A binder for the YjbD family (DUF3811) protein from Yersiniaceae faces a mixed chemical problem. The site is mostly helical, and its few aliphatic side chains lie among many long, flexible, charged ones that are costly to take out of water.

Target sequence: MKKLTLKDMTESEQREVKTELDRARKHHGRPLTNAEQNRVKDEAIERIMAAREKIAKVARAERKAKRAQPTSATFSWTASISTRPHR

Starting minibinder, 91 residues: SLEELDEELIDIATELFYERLMGLEGVSSKTYSRAEVRRTVRAVVRRRRAAAGADEDVSPFKLYDASMDFQQRVSEMLNNGESVDLLKLAQ

Computed backbone of the complex, before any changes:
């Protein structure tokens, strides 16, 4: 099981966990028990991990797509060399 | 295509944001439509790319971070009882 800790997350992700804890406390109308706090934290972290995994898939697909299609905007360093060898 | 990958990222961030909003007390689909949320996320993503300059390598993780920052700002404002116009805030 791979579980992110708070120090492994970005500032925005850390604040998201805090926001979820604040929301749960307001919903209950009292301080949360330790078990309640841990459950809210774990659920928020699971959502963040799932989102990160999806973003990682997009990043891999983007890198693959850039390799598969030369962009006309950035051909100067590669395309210039390769357009002359076959004579 | 790269454009399709940006739209996919926007969809991922939109789903996360919309679920957070619908989980807030007093918020419903009449408060914020999913289409409005998506336009907002797209605006946030486009603004982050523009800030990086033309053709700089802005990874999907940086776009995700910008969206999370925006979502956090909105969540704090709503949690404090403020009314939030998402599109106005995202511009």
């Amino acid at each position: 099981m791979k579980k992110l800790t708070l120090k492994d997350m970005t500032e925005s992700e850390q604040r998201e966990v805090k926001t979820e804890l604040d929301r749960a406390r307001k919903h209950h109308g009292r301080p949360l028990t330790n078990a309640e706090q841990n459950r809210v934290k774990d659920e928020a972290i699971e959502r963040i991990m799932a989102a990160r995994e999806k973003i990682a898939k997009v990043a891999r697909a983007e890198r693959k797509a850039k390799r598969a299609q030369p962009t006309s905007a950035t051909f100067s360093w590669t395309a210039s060399i390769s357009t002359r060898p076959h004579r | 295509s790269l454009e399709e990958l940006d739209e996919e990222l926007i969809d991922i961030a939109t789903e996360l944001f919309y679920e957070r909003l619908m989980g807030l007390e007093g918020v419903s689909s009449k408060t914020y439509s999913r289409a409005e949320v998506r336009r907002t996320v797209r605006a946030v993503v486009r603004r982050r790319r523009a800030a990086a300059g033309a053709d700089e390598d802005v990874s999907p993780f940086k776009l995700y971070d910008a969206s999370m920052d925006f979502q956090q700002r909105v969540s704090e404002m709503l949690n404090n009882g403020e009314s939030v116009d998402l599109l106005k805030l995202a511009q």

All structures and changes in binding described here are computed, not measured. Each design is compared with the reference, meaning the best design up to that point, which is at first the starting sequence.

Q72N, in binder helix 3, makes predicted binding much stronger. Gln72 lies against target Arg15 and hydrogen-bonds to Thr19 and the Glu16 backbone. Asn72 instead bonds to the target's Ser12 backbone while resting on Arg15 and Glu16. Binder Asp65 and Met68 also engage Ser12, and binder Asp69 trades Ser12 for a salt bridge with Arg15. The shorter amide may let this stretch of helix seat better. This design becomes the reference.

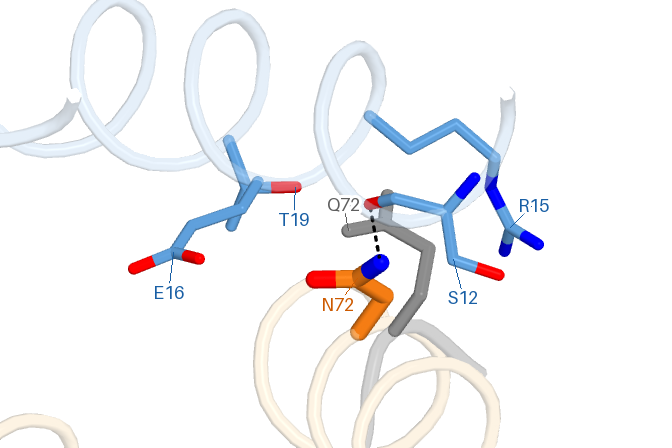
Q72N beside target Ser12, Arg15, Glu16 and Thr19, with the old side chain gray, the new one orange and target residues blue. Dashes in these pictures mark polar contacts in a single prediction; a bond that most other predictions lack is treated as absent in the text.

With V58Y in a loop and N79D in helix 3, predicted binding is weaker. Binder Tyr58 gains packing and a hydrogen bond with target Glu62, while Asp79, like the asparagine, only grazes the target. Salt bridges from binder Arg49 to target Glu62 and from binder Asp57 to target Lys66 disappear, which may outweigh the gain, though neither substitution can be blamed alone.

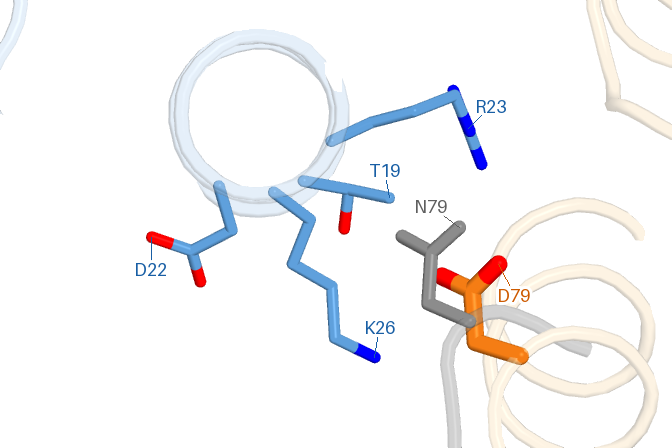
N79D with target Thr19, Asp22, Arg23 and Lys26.

V58K by itself weakens predicted binding. The binder's valine just reaches target Glu62, and lysine finds no lasting partner despite its complementary charge. The bridge from binder Asp57 to target Lys66 is lost again, suggesting that valine helps to position this loop.

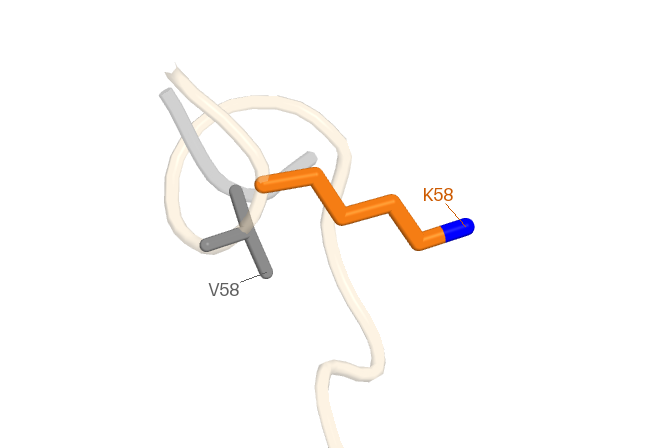
V58K, with no target residue close enough to be drawn.

N72S gives weaker predicted binding. Serine keeps the hydrogen bond to the target's Ser12 backbone and the contact with Arg15, but no longer rests on Glu16, and binder Met68 leaves Ser12. It is probably too small to fill the space as asparagine does.

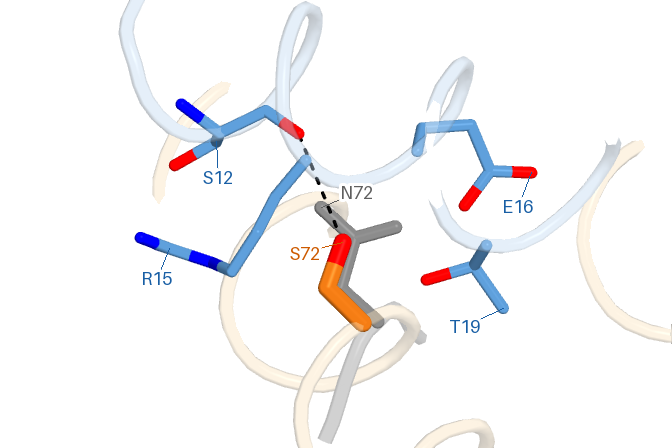
N72S with target Ser12, Arg15, Glu16 and Thr19.

Combining G23A in helix 1 with Y64Q in helix 3 makes predicted binding much weaker. In the reference, Gly23 skims target Arg23 and Tyr64 covers target Ala51 and Ile55. The new design cannot be placed reliably on the target, so its contacts are unknown. Losing the ring over that nonpolar patch is a plausible cause, but the substitutions are not separated.

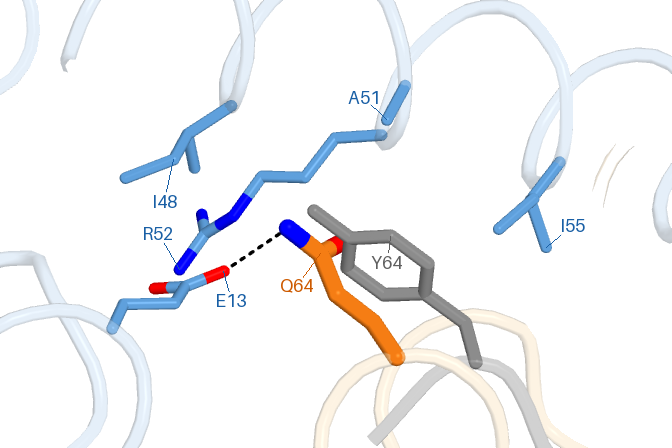
Y64Q with target Glu13, Ile48, Ala51, Arg52 and Ile55.

L5M in helix 1 and L24I in the following loop leave predicted binding about the same. Met5 retains leucine's contacts with target Ala61 and Glu62, though not with target Val58, and Ile24 still leans on target Arg23. These similar nonpolar side chains seem to do much the same job, and the reference keeps its leucines.

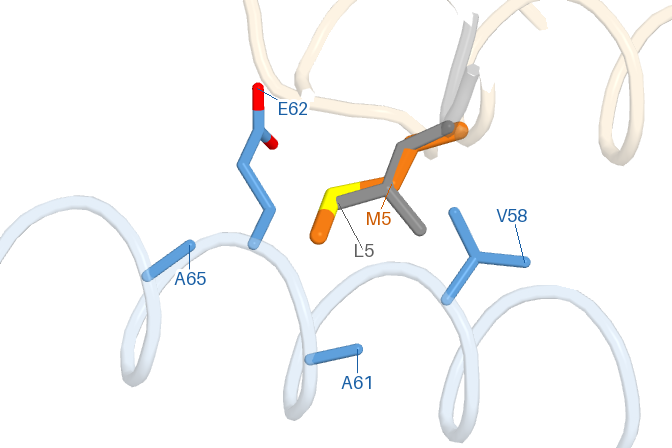
L5M with target Val58, Ala61, Glu62 and Ala65.

For N72H, predicted binding is weaker. Histidine touches target Ser12, Arg15 and Glu16, but its hydrogen bonds go to Glu16 instead of the Ser12 backbone. Binder Glu76 loses its salt bridge to Arg15, and binder Leu24 comes off target Arg23. The ring may be too bulky here, which would fit asparagine also outranking the longer glutamine.

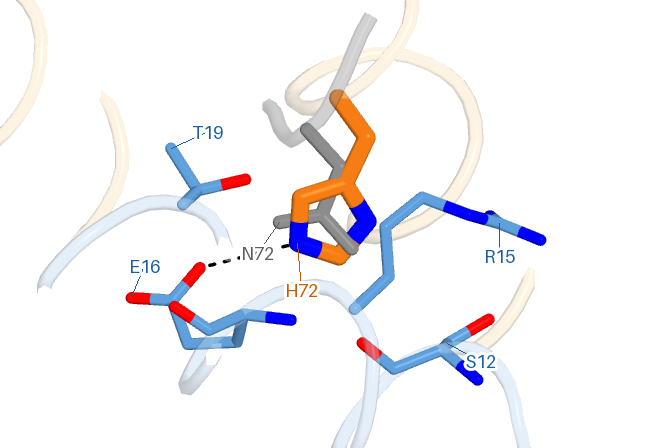
N72H with target Ser12, Arg15, Glu16 and Thr19.

F61D, in helix 3, weakens predicted binding. Phe61 spreads across target Ile55, Ala56 and Ala59, whereas aspartate scarcely reaches Ile55. A small carboxylate presumably leaves this hydrophobic surface uncovered and is itself costly to bury.

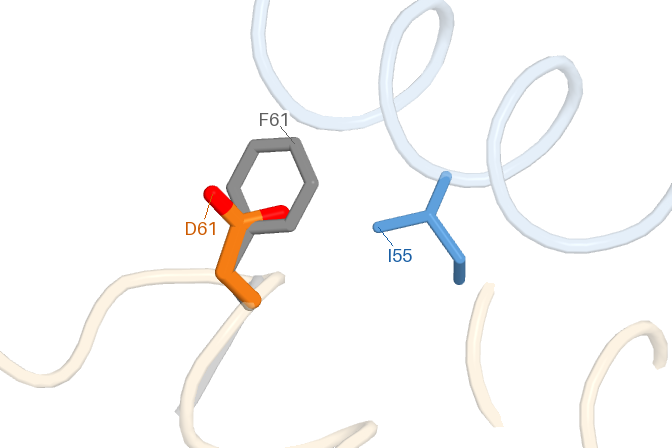
F61D near target Ile55, with the old binder laid onto the new pose.

Shortening a helix 3 side chain with E76D yields weaker predicted binding. Both acids form a salt bridge with target Arg15, so the contacts do not explain the difference.

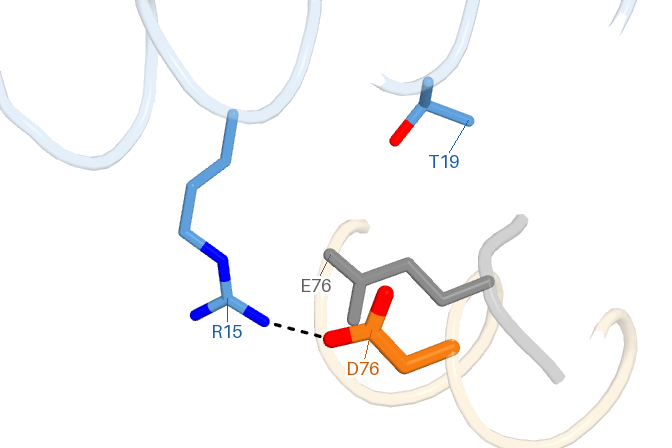
E76D with target Arg15 and Thr19.

N79L strengthens predicted binding. Where asparagine only brushes the target, leucine settles against Asp22, Arg23 and Lys26, and its backbone hydrogen-bonds to Lys26. Charged residues have nonpolar methylene groups as well as charged tips, and leucine probably benefits from covering them. A salt bridge also forms between binder Glu15 and target Lys54, but it appears in several lower-ranked designs too. The reference now carries Q72N and N79L.

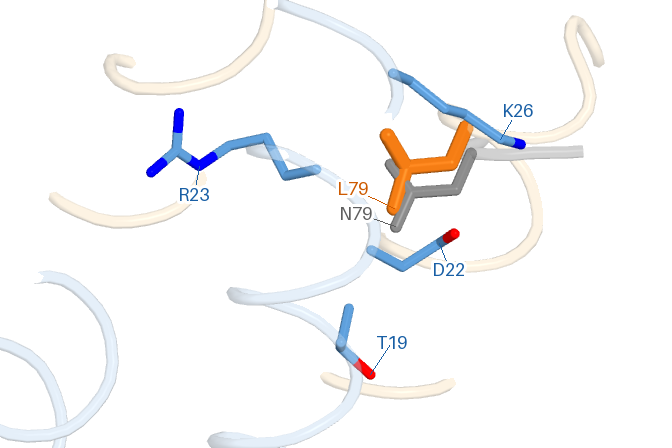
N79L with target Thr19, Asp22, Arg23 and Lys26.

Together, L2N and G23Y, at opposite ends of helix 1, have little effect on predicted binding. Asn2 gives up leucine's contact with target Lys66, while Tyr23 rests on target Arg23, which glycine hardly reaches. Losses and gains may cancel, or neither position may matter much. Neither substitution is kept.

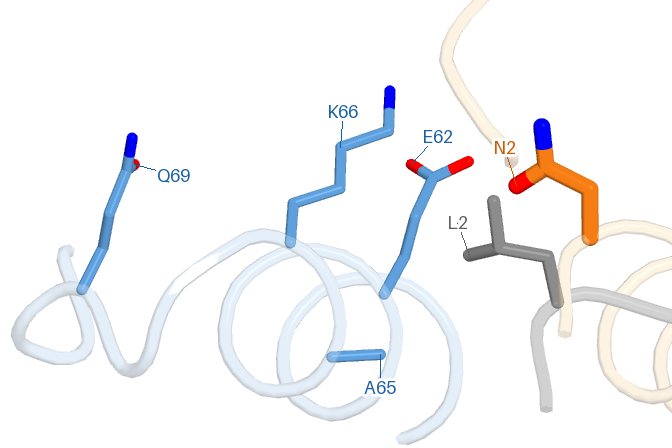
L2N with target Glu62, Ala65, Lys66 and Gln69.

E25R reverses a charge in the loop after helix 1, and predicted binding is essentially unchanged. Glu25 hydrogen-bonds to target His27, whereas arginine makes no stable contact, so that bond appears to contribute little. The reference retains glutamate.

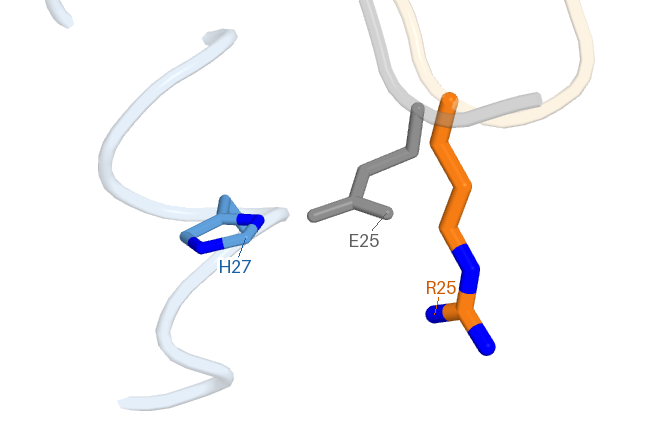
E25R with target His27.

Next door, L24D leaves predicted binding about level. Aspartate lies against target Arg23 as leucine does, without forming a salt bridge. Since isoleucine is also accommodated, this contact seems undemanding about side-chain chemistry. Leucine stays.

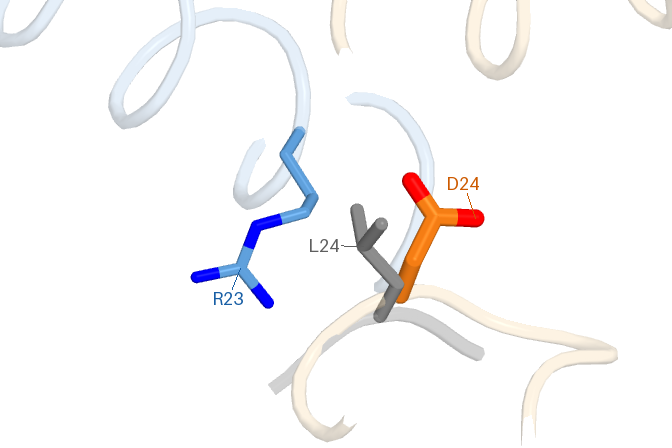
L24D with target Arg23.

Pairing E25H with Y64W results in weaker predicted binding. His25 loses the hydrogen bond to target His27, while Trp64 covers target Ala51 and Ile55 just as tyrosine does. Because E25R loses the same bond without evident cost, the larger ring is the likelier cause, although its contacts show no reason why.

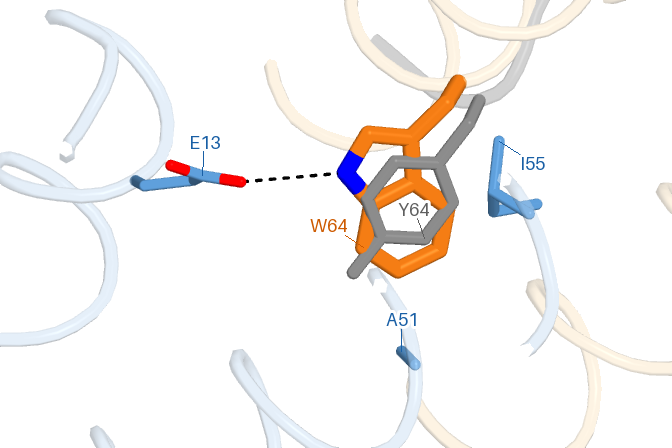
Y64W with target Glu13, Ala51 and Ile55.

With A13F in helix 1 and D69A in helix 3, predicted binding is stronger. Binder Ala13 has no regular partner, but Phe13 reaches target Ile55. Ala69 replaces a carboxylate that only skirts target Ser12 and Arg15. Binder Leu9 and Leu16 gain contacts with target Val58 and Ala51, respectively, and Tyr64 hydrogen-bonds to target Glu13, while binder Pro60, Phe61 and Leu79 lose some packing. Better hydrophobic cover, removal of a poorly paired charge, or both could be responsible. Both substitutions join the reference.

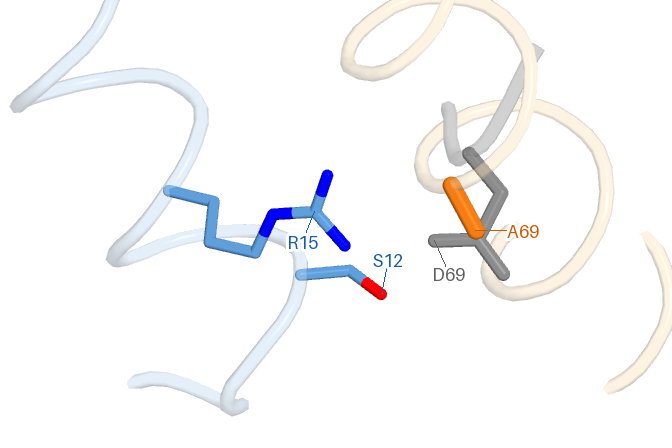
D69A with target Ser12 and Arg15.

E8Y, in helix 1, makes no appreciable difference to predicted binding. Glutamate and tyrosine both lie against target Val58, so the ring apparently adds little to what glutamate's methylene groups supply. It is not carried forward.

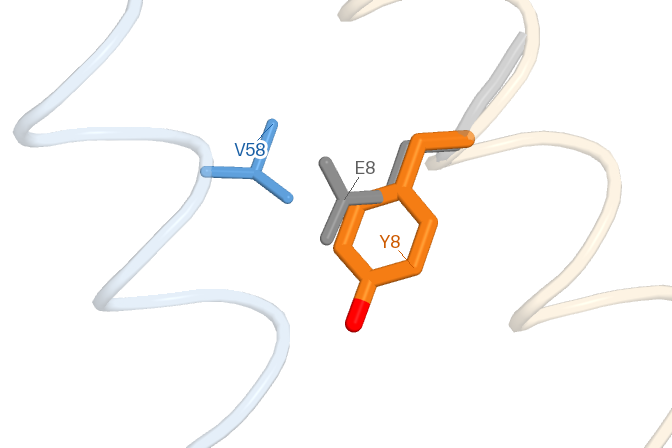
E8Y with target Val58.

Introducing lysines with L24K and L79K weakens predicted binding. Both leucines rest on target Arg23 in the reference. Lys24 touches target Glu20 and makes a backbone hydrogen bond to Arg23, but comes near the like charge of target Arg47. Lys79 exchanges leucine's packing and its backbone bond to target Lys26 for a salt bridge with Asp22, and binder Glu76 loses its bridge to target Arg15. Lost packing and extra positive charge near basic residues may both count, though the share of each substitution is unknown.

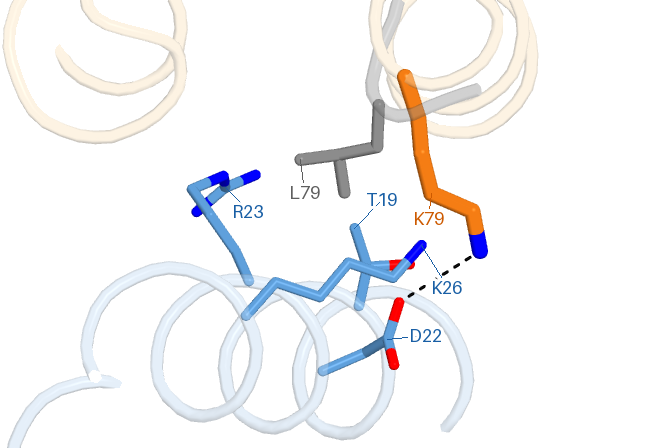
L79K with target Thr19, Asp22, Arg23 and Lys26.

The best design overall carries A13F, D69A, Q72N and N79L. Its interface is modelled with confidence, and its predicted binding is much stronger than that of the start.

Final sequence: SLEELDEELIDIFTELFYERLMGLEGVSSKTYSRAEVRRTVRAVVRRRRAAAGADEDVSPFKLYDASMAFQNRVSEMLLNGESVDLLKLAQ

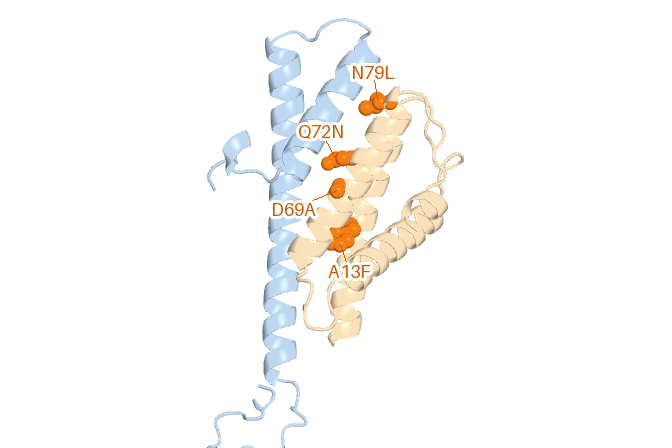
The whole final complex, with the target pale blue, the binder pale orange and side chains that differ from the start as orange spheres.

The predictions favor a binder that covers the target's Ala51, Ile55 and Ala56 with aromatic side chains: Phe61, Tyr64 and Phe13, the last tested only alongside Ala69. At target Ser12 and Arg15 they favor polar groups of a particular length, with Asn72 ahead of glutamine, serine and histidine, and Glu76 ahead of aspartate. Against target Arg23 and Lys26, they prefer the nonpolar Leu79. Binder Val58 is worth keeping, apparently to support the salt bridge from Asp57 to target Lys66.

Binder positions 8, 24 and 25 tolerate some quite different side chains. The predictions argue against aspartate at binder position 61 and lysine at 58. On the less direct evidence of paired substitutions, they also discourage replacing Tyr64 or placing a charge at position 79.